Editing a minibinder against an actinomycete helix-turn-helix protein

The target is a helix-turn-helix domain-containing protein from Actinomycetes.

Target sequence: MAKRFIPLTEVSEILDISSAQAYALVRSGELPAIKVGGRGQWRVETTALEDYIQRMYSQTRDFVRTQGEA

Starting binder: RRRRRAADELTDDEMEEFMDAIFERFSEEIRQIERRAKFSSDLDDVTEEALEVFLKPASTILSSRGLSAASDEAIRAFLKEFVTTFIRRLRRRQ

Structure prediction before any mutation:
């Protein structure tokens, strides 16, 4: 099965952020994730990560455009 | 699989276990923090109080989980980074 869900360690590697930051994104609800099993590990669906990345691109684009108006 | 292992650091799996234990055991205190992050005019104050909620049980949870090899300094630094990010992200979601 191709990876549809990745662990938080892979999220932190992909985004180049710390483990603390990755865990905070999940616990705050900003990055949707699931826990698998009764004592499961956190898993992030790759489409959810891509959606998060696209939201960050949009925020940066809007920020840069509004700076040009000043 | 990354094999990052320092004598005084938590692995990613150990970090998740540690943090999940805090969230499980202190869920009511964390819900109060979440509510205060939503409505407070002073996020620095909320962040400071949240840090105490996470720091107070840390050594006990680490010991009970067999994770006491992690240094107090490393744990404090990790928790400070997590709490700061967590509170900021909670406000953005609201």

All structures and outcomes here are computed rather than measured, with each edit's effect inferred from the predicted interface.

Problem: What do E16R, F82Y, L90Y and R92E do to the starting binder, the first baseline?

Solution: Predicted binding is far weaker. In the baseline, these binder residues meet the target's L8, Y23 and A24, S28, and Q59, respectively. The variant has no reliable placement, so the charge reversals cannot be separated from the added tyrosines.

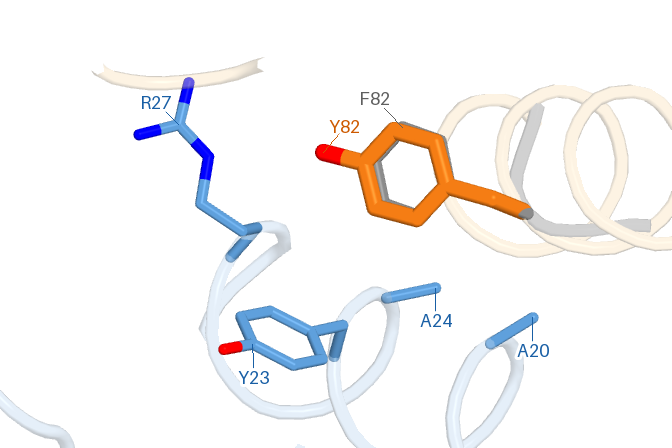
F82Y near target A20, Y23, A24 and R27, with the old side chain gray, the new one orange and target residues blue. These views use one predicted model apiece and draw its polar contacts as dashes; a bond that most other predictions lack is treated as absent in the text.

Problem: How does the baseline respond to F23T, F82Y, F86H and R93D?

Solution: Computed binding drops sharply. The binder's three phenylalanines cover the target's Y23, A24, R27 and S28, while binder R93 only grazes S28. No dependable complex emerges, possibly because the edits make a hydrophobic face more polar.

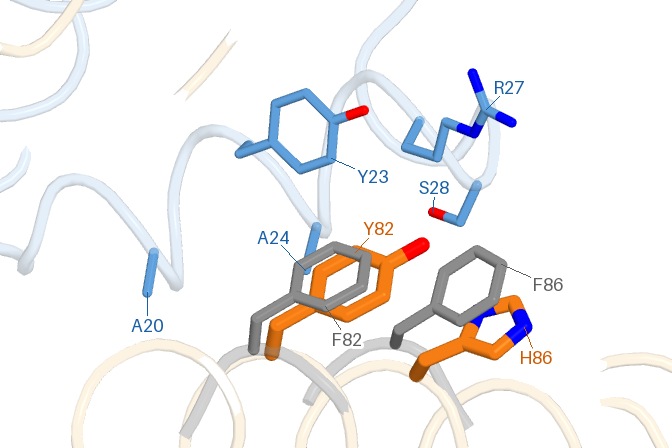
F82Y and F86H beside target Y23, A24, R27 and S28.

Problem: What follows from E16K with D20Q?

Solution: The pair is predicted to be highly damaging. Binder E16 rests on target L8, and binder D20 forms salt bridges to target R27 and K35 and hydrogen bonds to Y23 and W42. The variant's position is uncertain, but removing acids and adding a lysine probably suits this basic patch poorly.

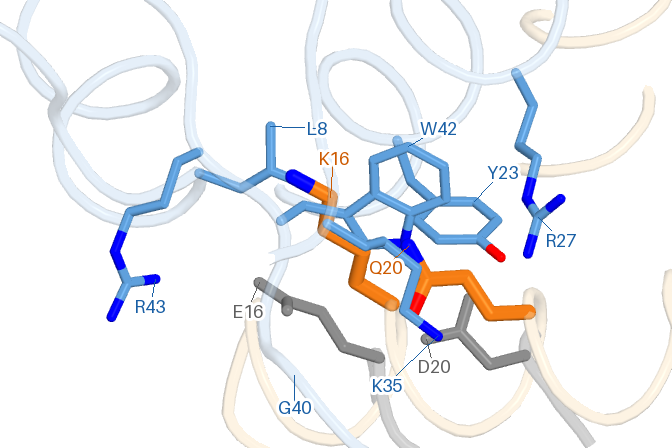
D20Q and E16K, laid onto the earlier pose, near target L8, Y23, R27, K35 and W42.

Problem: What happens with R1A, E17R, F23L and F82I?

Solution: Predicted binding is much weaker, with no trustworthy pose. Binder R1 has no steady contact and E17 only brushes target R39, but both phenylalanines lie against target Y23. Lost aromatic surface or a new arginine near R39 could be responsible.

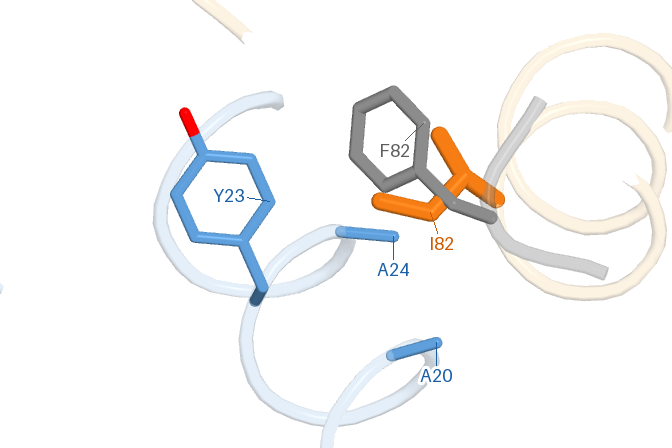
F82I beside target A20, Y23 and A24.

Problem: What does T85A do alone?

Solution: Computed binding goes up, and this becomes the baseline. The threonine in binder helix 4 presses on target A24, whereas alanine only skims Q21 and A24. Binder E16 gains contacts with target Y23 and Q41, and binder F78 with Y23, although binder D12 and D20 lose hydrogen bonds. Removing a beta-branched side chain may steady the helix and let it settle differently.

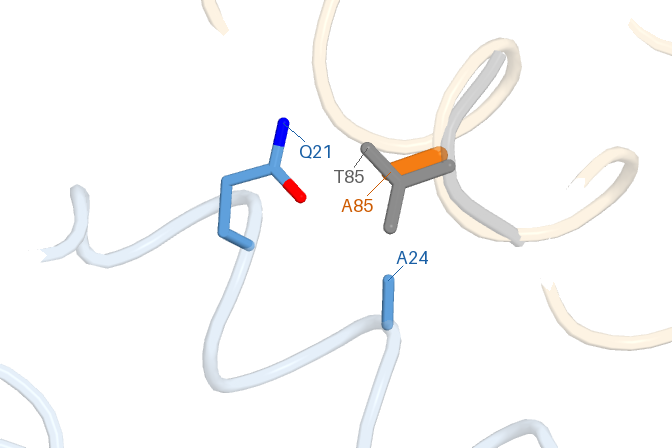
T85A beside target Q21 and A24.

Problem: How do D13A, F78N, F82H and A85K fare?

Solution: Together they are predicted to be severely damaging. In the baseline, binder D13 hydrogen-bonds to target Q41, while binder F78 and F82 cover the target helix from S19 to R27. The variant cannot be placed with confidence. Polar replacements may spoil that packing, though no edit is isolated.

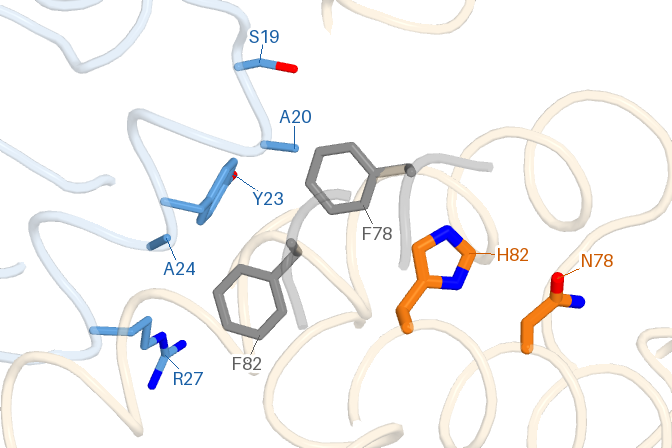
F82H and F78N, laid onto the earlier pose, near target S19, A20, Y23, A24 and R27.

Problem: What is the effect of F23Y, E81N, A85Y and F86Y?

Solution: Computed binding goes down steeply. Binder N81 keeps the hydrogen bond to target S18, and the tyrosines touch more of the target, with binder Y85 spreading over Q21, A24 and L25. However, the contacts that binder E16 and F78 gained with T85A disappear. The added bulk may shift the helices.

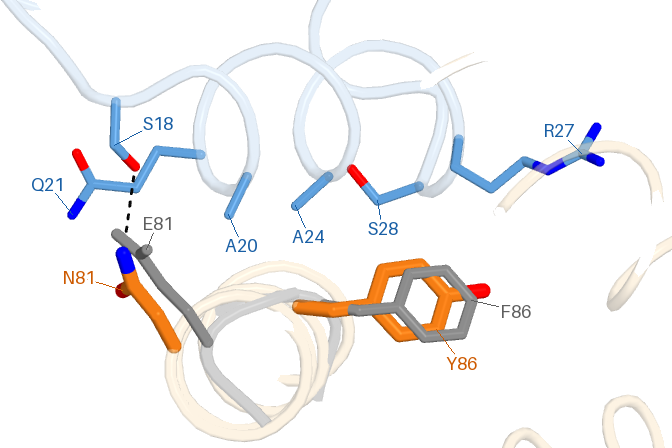
E81N and F86Y near target S18, A20, A24, R27 and S28.

Problem: What comes of M15L, E16D, R89H and R93T?

Solution: They are predicted to be tolerated, and the baseline stays. Binder L15 still meets target Y23, as does the shorter D16, which no longer reaches Q41 or W42. Binder H89 trades a salt bridge to target E30 for a hydrogen bond. Binder T93 rests on E30, giving up arginine's bonds to the S28 and G29 backbone. Neither arginine appears essential.

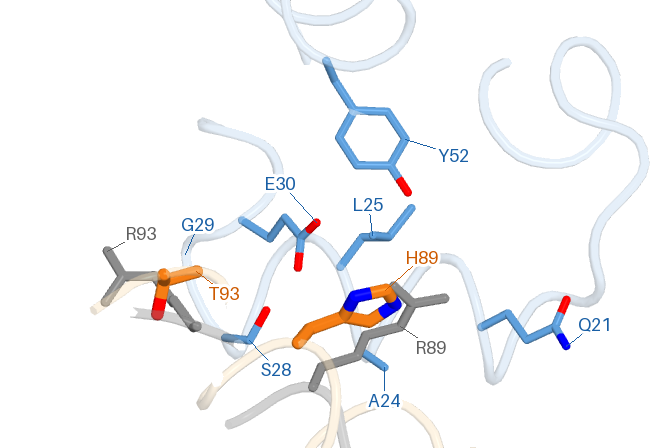
R89H and R93T near target A24, L25, S28, G29 and E30.

Problem: What about R89A with R93Q?

Solution: Predicted binding is stronger, and both edits join the baseline. Binder position 89 loses its salt bridge to target E30 and its packing on A24 and L25, leaving only light contact. Binder Q93 keeps a hydrogen bond to the target S28 backbone and leans on E30, while binder A85 settles against target Q21. Shorter, neutral side chains may fit this end better, though the credit cannot be divided.

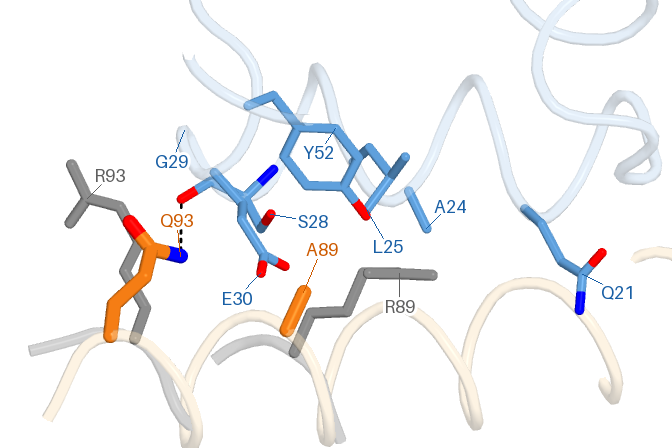
R89A and R93Q near target A24, L25, S28, G29 and E30.

Problem: What does A85Q do?

Solution: Computed binding is essentially unchanged, so alanine stays. Both binder side chains lie against target Q21. There is evidently room for a longer, flexible residue, suggesting that threonine's drawback is its branching more than its size.

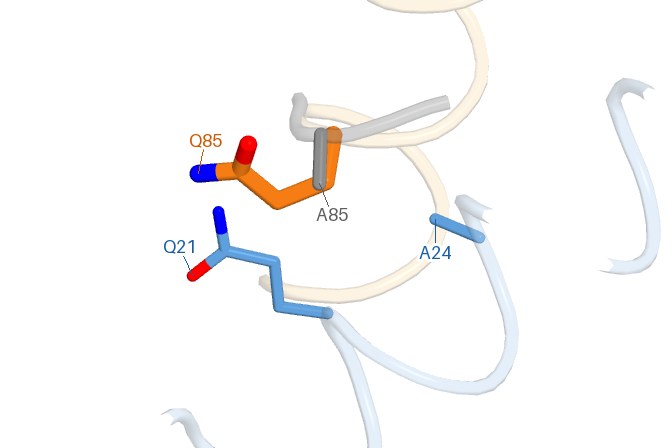
A85Q beside target Q21 and A24.

Problem: How do R35D and R91G affect the baseline?

Solution: Predicted binding is weaker. Neither binder position touches the target steadily before or after, so contacts do not explain this. Glycine may loosen helix 4, or the altered charge may matter.

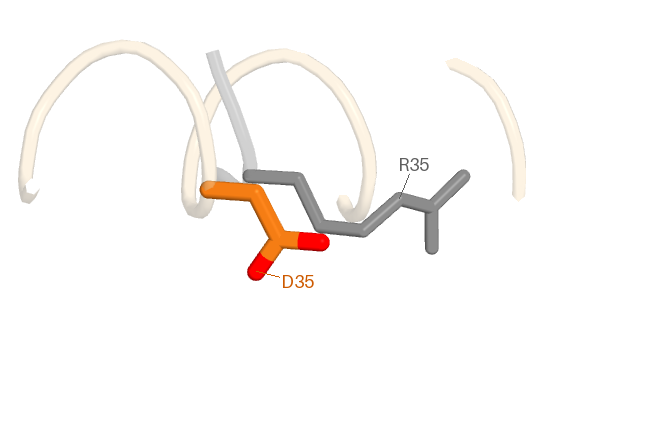
R35D, with no target residue close enough to draw.

Problem: What results from F23L, A85Q, A89K and Q93H?

Solution: Computed binding falls a long way, and the pose becomes unreliable. A85Q is tolerated alone, so suspicion falls on the others. F23L removes a ring from against target Y23 and R27, while A89K and Q93H alter the binder surface facing target S28 and E30.

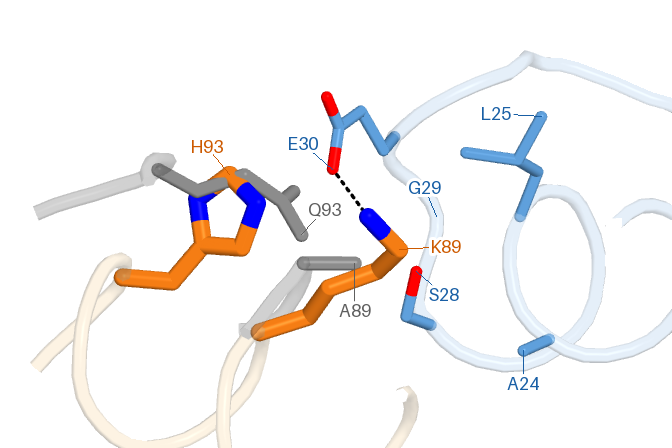
A89K and Q93H near target A24, S28, G29 and E30.

Problem: How does D20N with L90F compare?

Solution: The pair is predicted to be damaging. Binder N20 keeps the hydrogen bonds to target Y23 and W42 and adds one to the G40 backbone, but cannot form salt bridges with R27 and K35. Binder F90 has less contact with target S28 than leucine does, and binder Q93 loses its bond there. Either edit could be responsible.

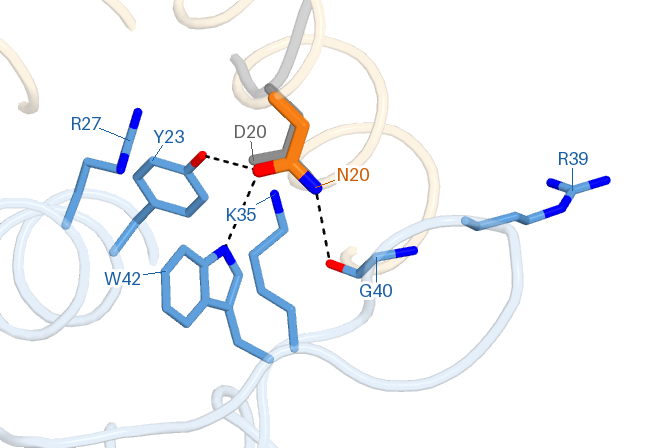
D20N among target Y23, R27, K35, G40 and W42.

Problem: What happens with D20E and A89P?

Solution: Predicted binding is far weaker. Binder E20 retains the salt bridges to target R27 and K35, though it loses a backbone hydrogen bond with Y23. Around the proline, binder L90 leaves target S28, and binder R92 and Q93 lose contacts with target E30. Proline probably distorts helix 4, but the longer acid may contribute.

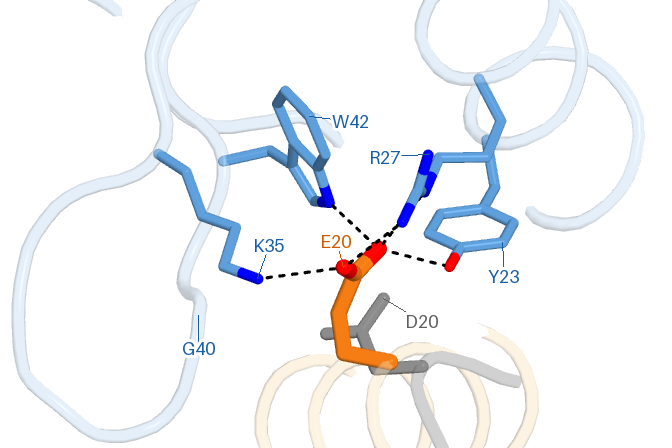
D20E among target Y23, R27, K35 and W42.

Problem: What do E48R, I61L, E81Q and F82M do together?

Solution: The set is predicted to be advantageous and becomes the baseline. Binder positions 48 and 61, in helix 3, make no steady target contact. Binder Q81 keeps the hydrogen bond to target S18 and contact with A20, but leaves Q21. Binder M82 covers target A20 as well as Y23 and A24, and binder D20 now packs against target W42. Flexible methionine may follow this surface better than a ring, although its contribution is not isolated.

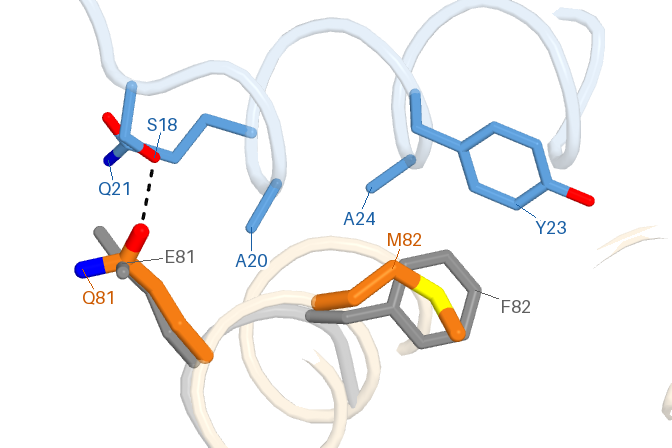
F82M and E81Q near target S18, A20, Q21, Y23 and A24.

Problem: What is the effect of Q81D?

Solution: Computed binding holds level, and glutamine is kept. Binder D81 likewise hydrogen-bonds to target S18 and touches A20. That bond seems to matter more here than charge or length.

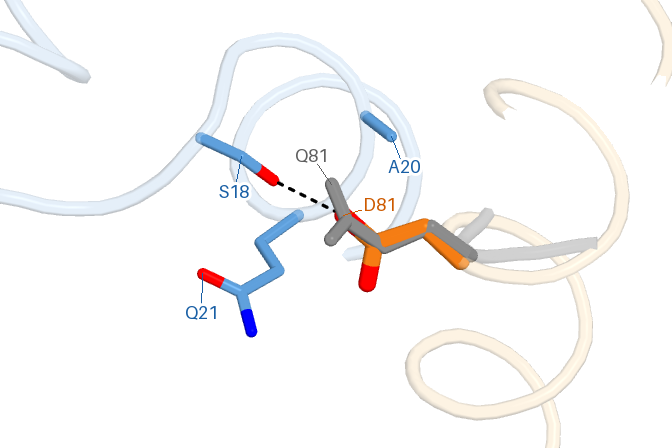
Q81D beside target S18, A20 and Q21.

Problem: How does Q93Y fare?

Solution: Computed binding goes down sharply. The binder's tyrosine lies against target G29 and E30 and loses glutamine's hydrogen bond to the S28 backbone. Threonine also lacks that bond in an earlier, tolerated step, so the bulky ring may itself suit this loop poorly.

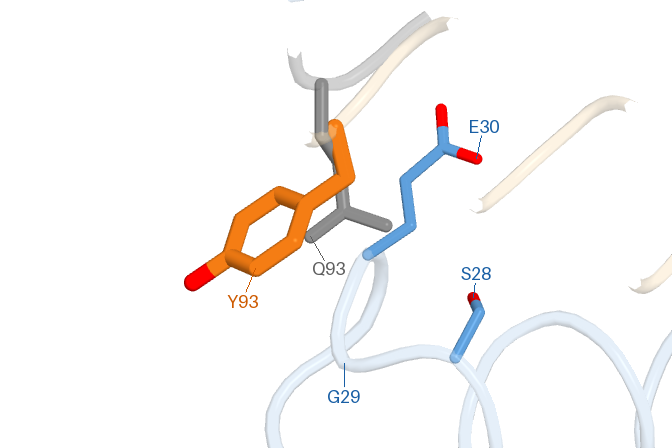
Q93Y beside target S28, G29 and E30.

Problem: What follows from D13E and D72R?

Solution: Predicted binding is about the same, so neither is carried forward. Binder E13 adds a hydrogen bond to the existing contact with target Q41, while binder position 72 stays clear of the target. The extra bond brings no evident net gain.

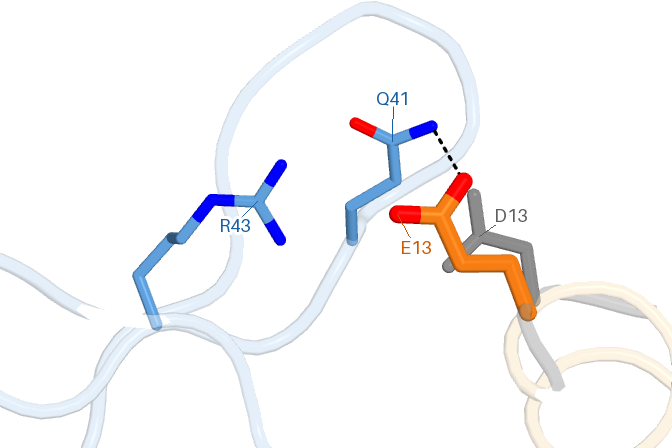
D13E beside target Q41 and R43.

Problem: What does D20N do alongside Q93E?

Solution: Predicted binding is weaker. Binder N20 again loses the salt bridges to target R27 and K35, despite new hydrogen bonds to R27 and G40. Binder E93 loses the bond to target S28 and puts a negative charge beside target E30. Both changes plausibly worsen the charge match.

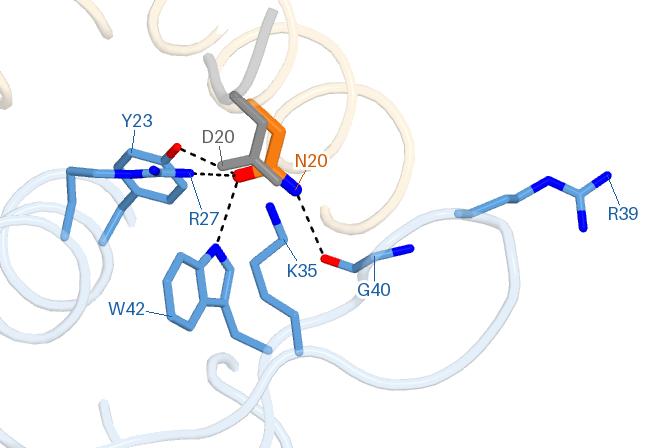
D20N among target Y23, R27, K35, G40 and W42.

The best design overall carries E48R, I61L, E81Q, F82M, T85A, R89A and R93Q. Its predicted binding is far stronger than the starting binder's, and its modelled interface is confident.

Final binder: RRRRRAADELTDDEMEEFMDAIFERFSEEIRQIERRAKFSSDLDDVTREALEVFLKPASTLLSSRGLSAASDEAIRAFLKQMVTAFIRALRRQQ

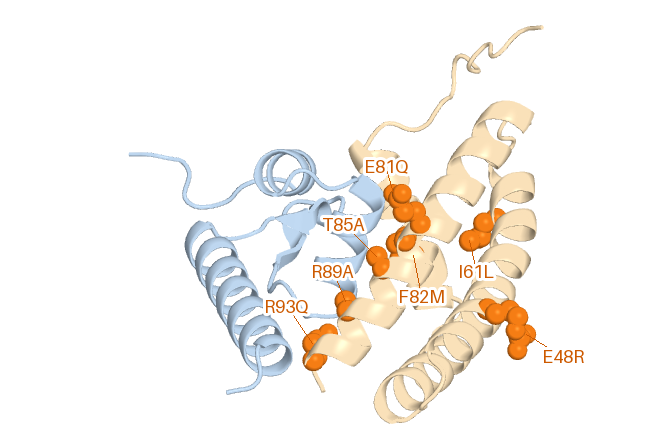
The final complex, with the target pale blue, the binder pale orange and side chains that differ from the start as orange spheres.

The predictions favor a hydrophobic face against the target helix from S19 to S28, supplied by binder M19, F23, F78, M82, F86 and L90. Methionine suits position 82, whereas sets making this face more polar fare badly. They also favor acids on binder helix 1: D20 against target R27, K35, Y23 and W42, E17 against R39, and an acid at 16. Every tested replacement of D20 accompanies weaker predicted binding, though always alongside another edit.

On binder helix 4, the predictions favor a hydrogen-bonding partner for target S18 at 81, and alanine or glutamine at 85. Near target S28 and E30, they favor alanine at 89 together with glutamine at 93, while binder R92 supplies the salt bridge. They argue against tyrosine at 93 and, less certainly, against an acid there, basic residues at 16, bulky rings at 85, and proline or glycine in helix 4.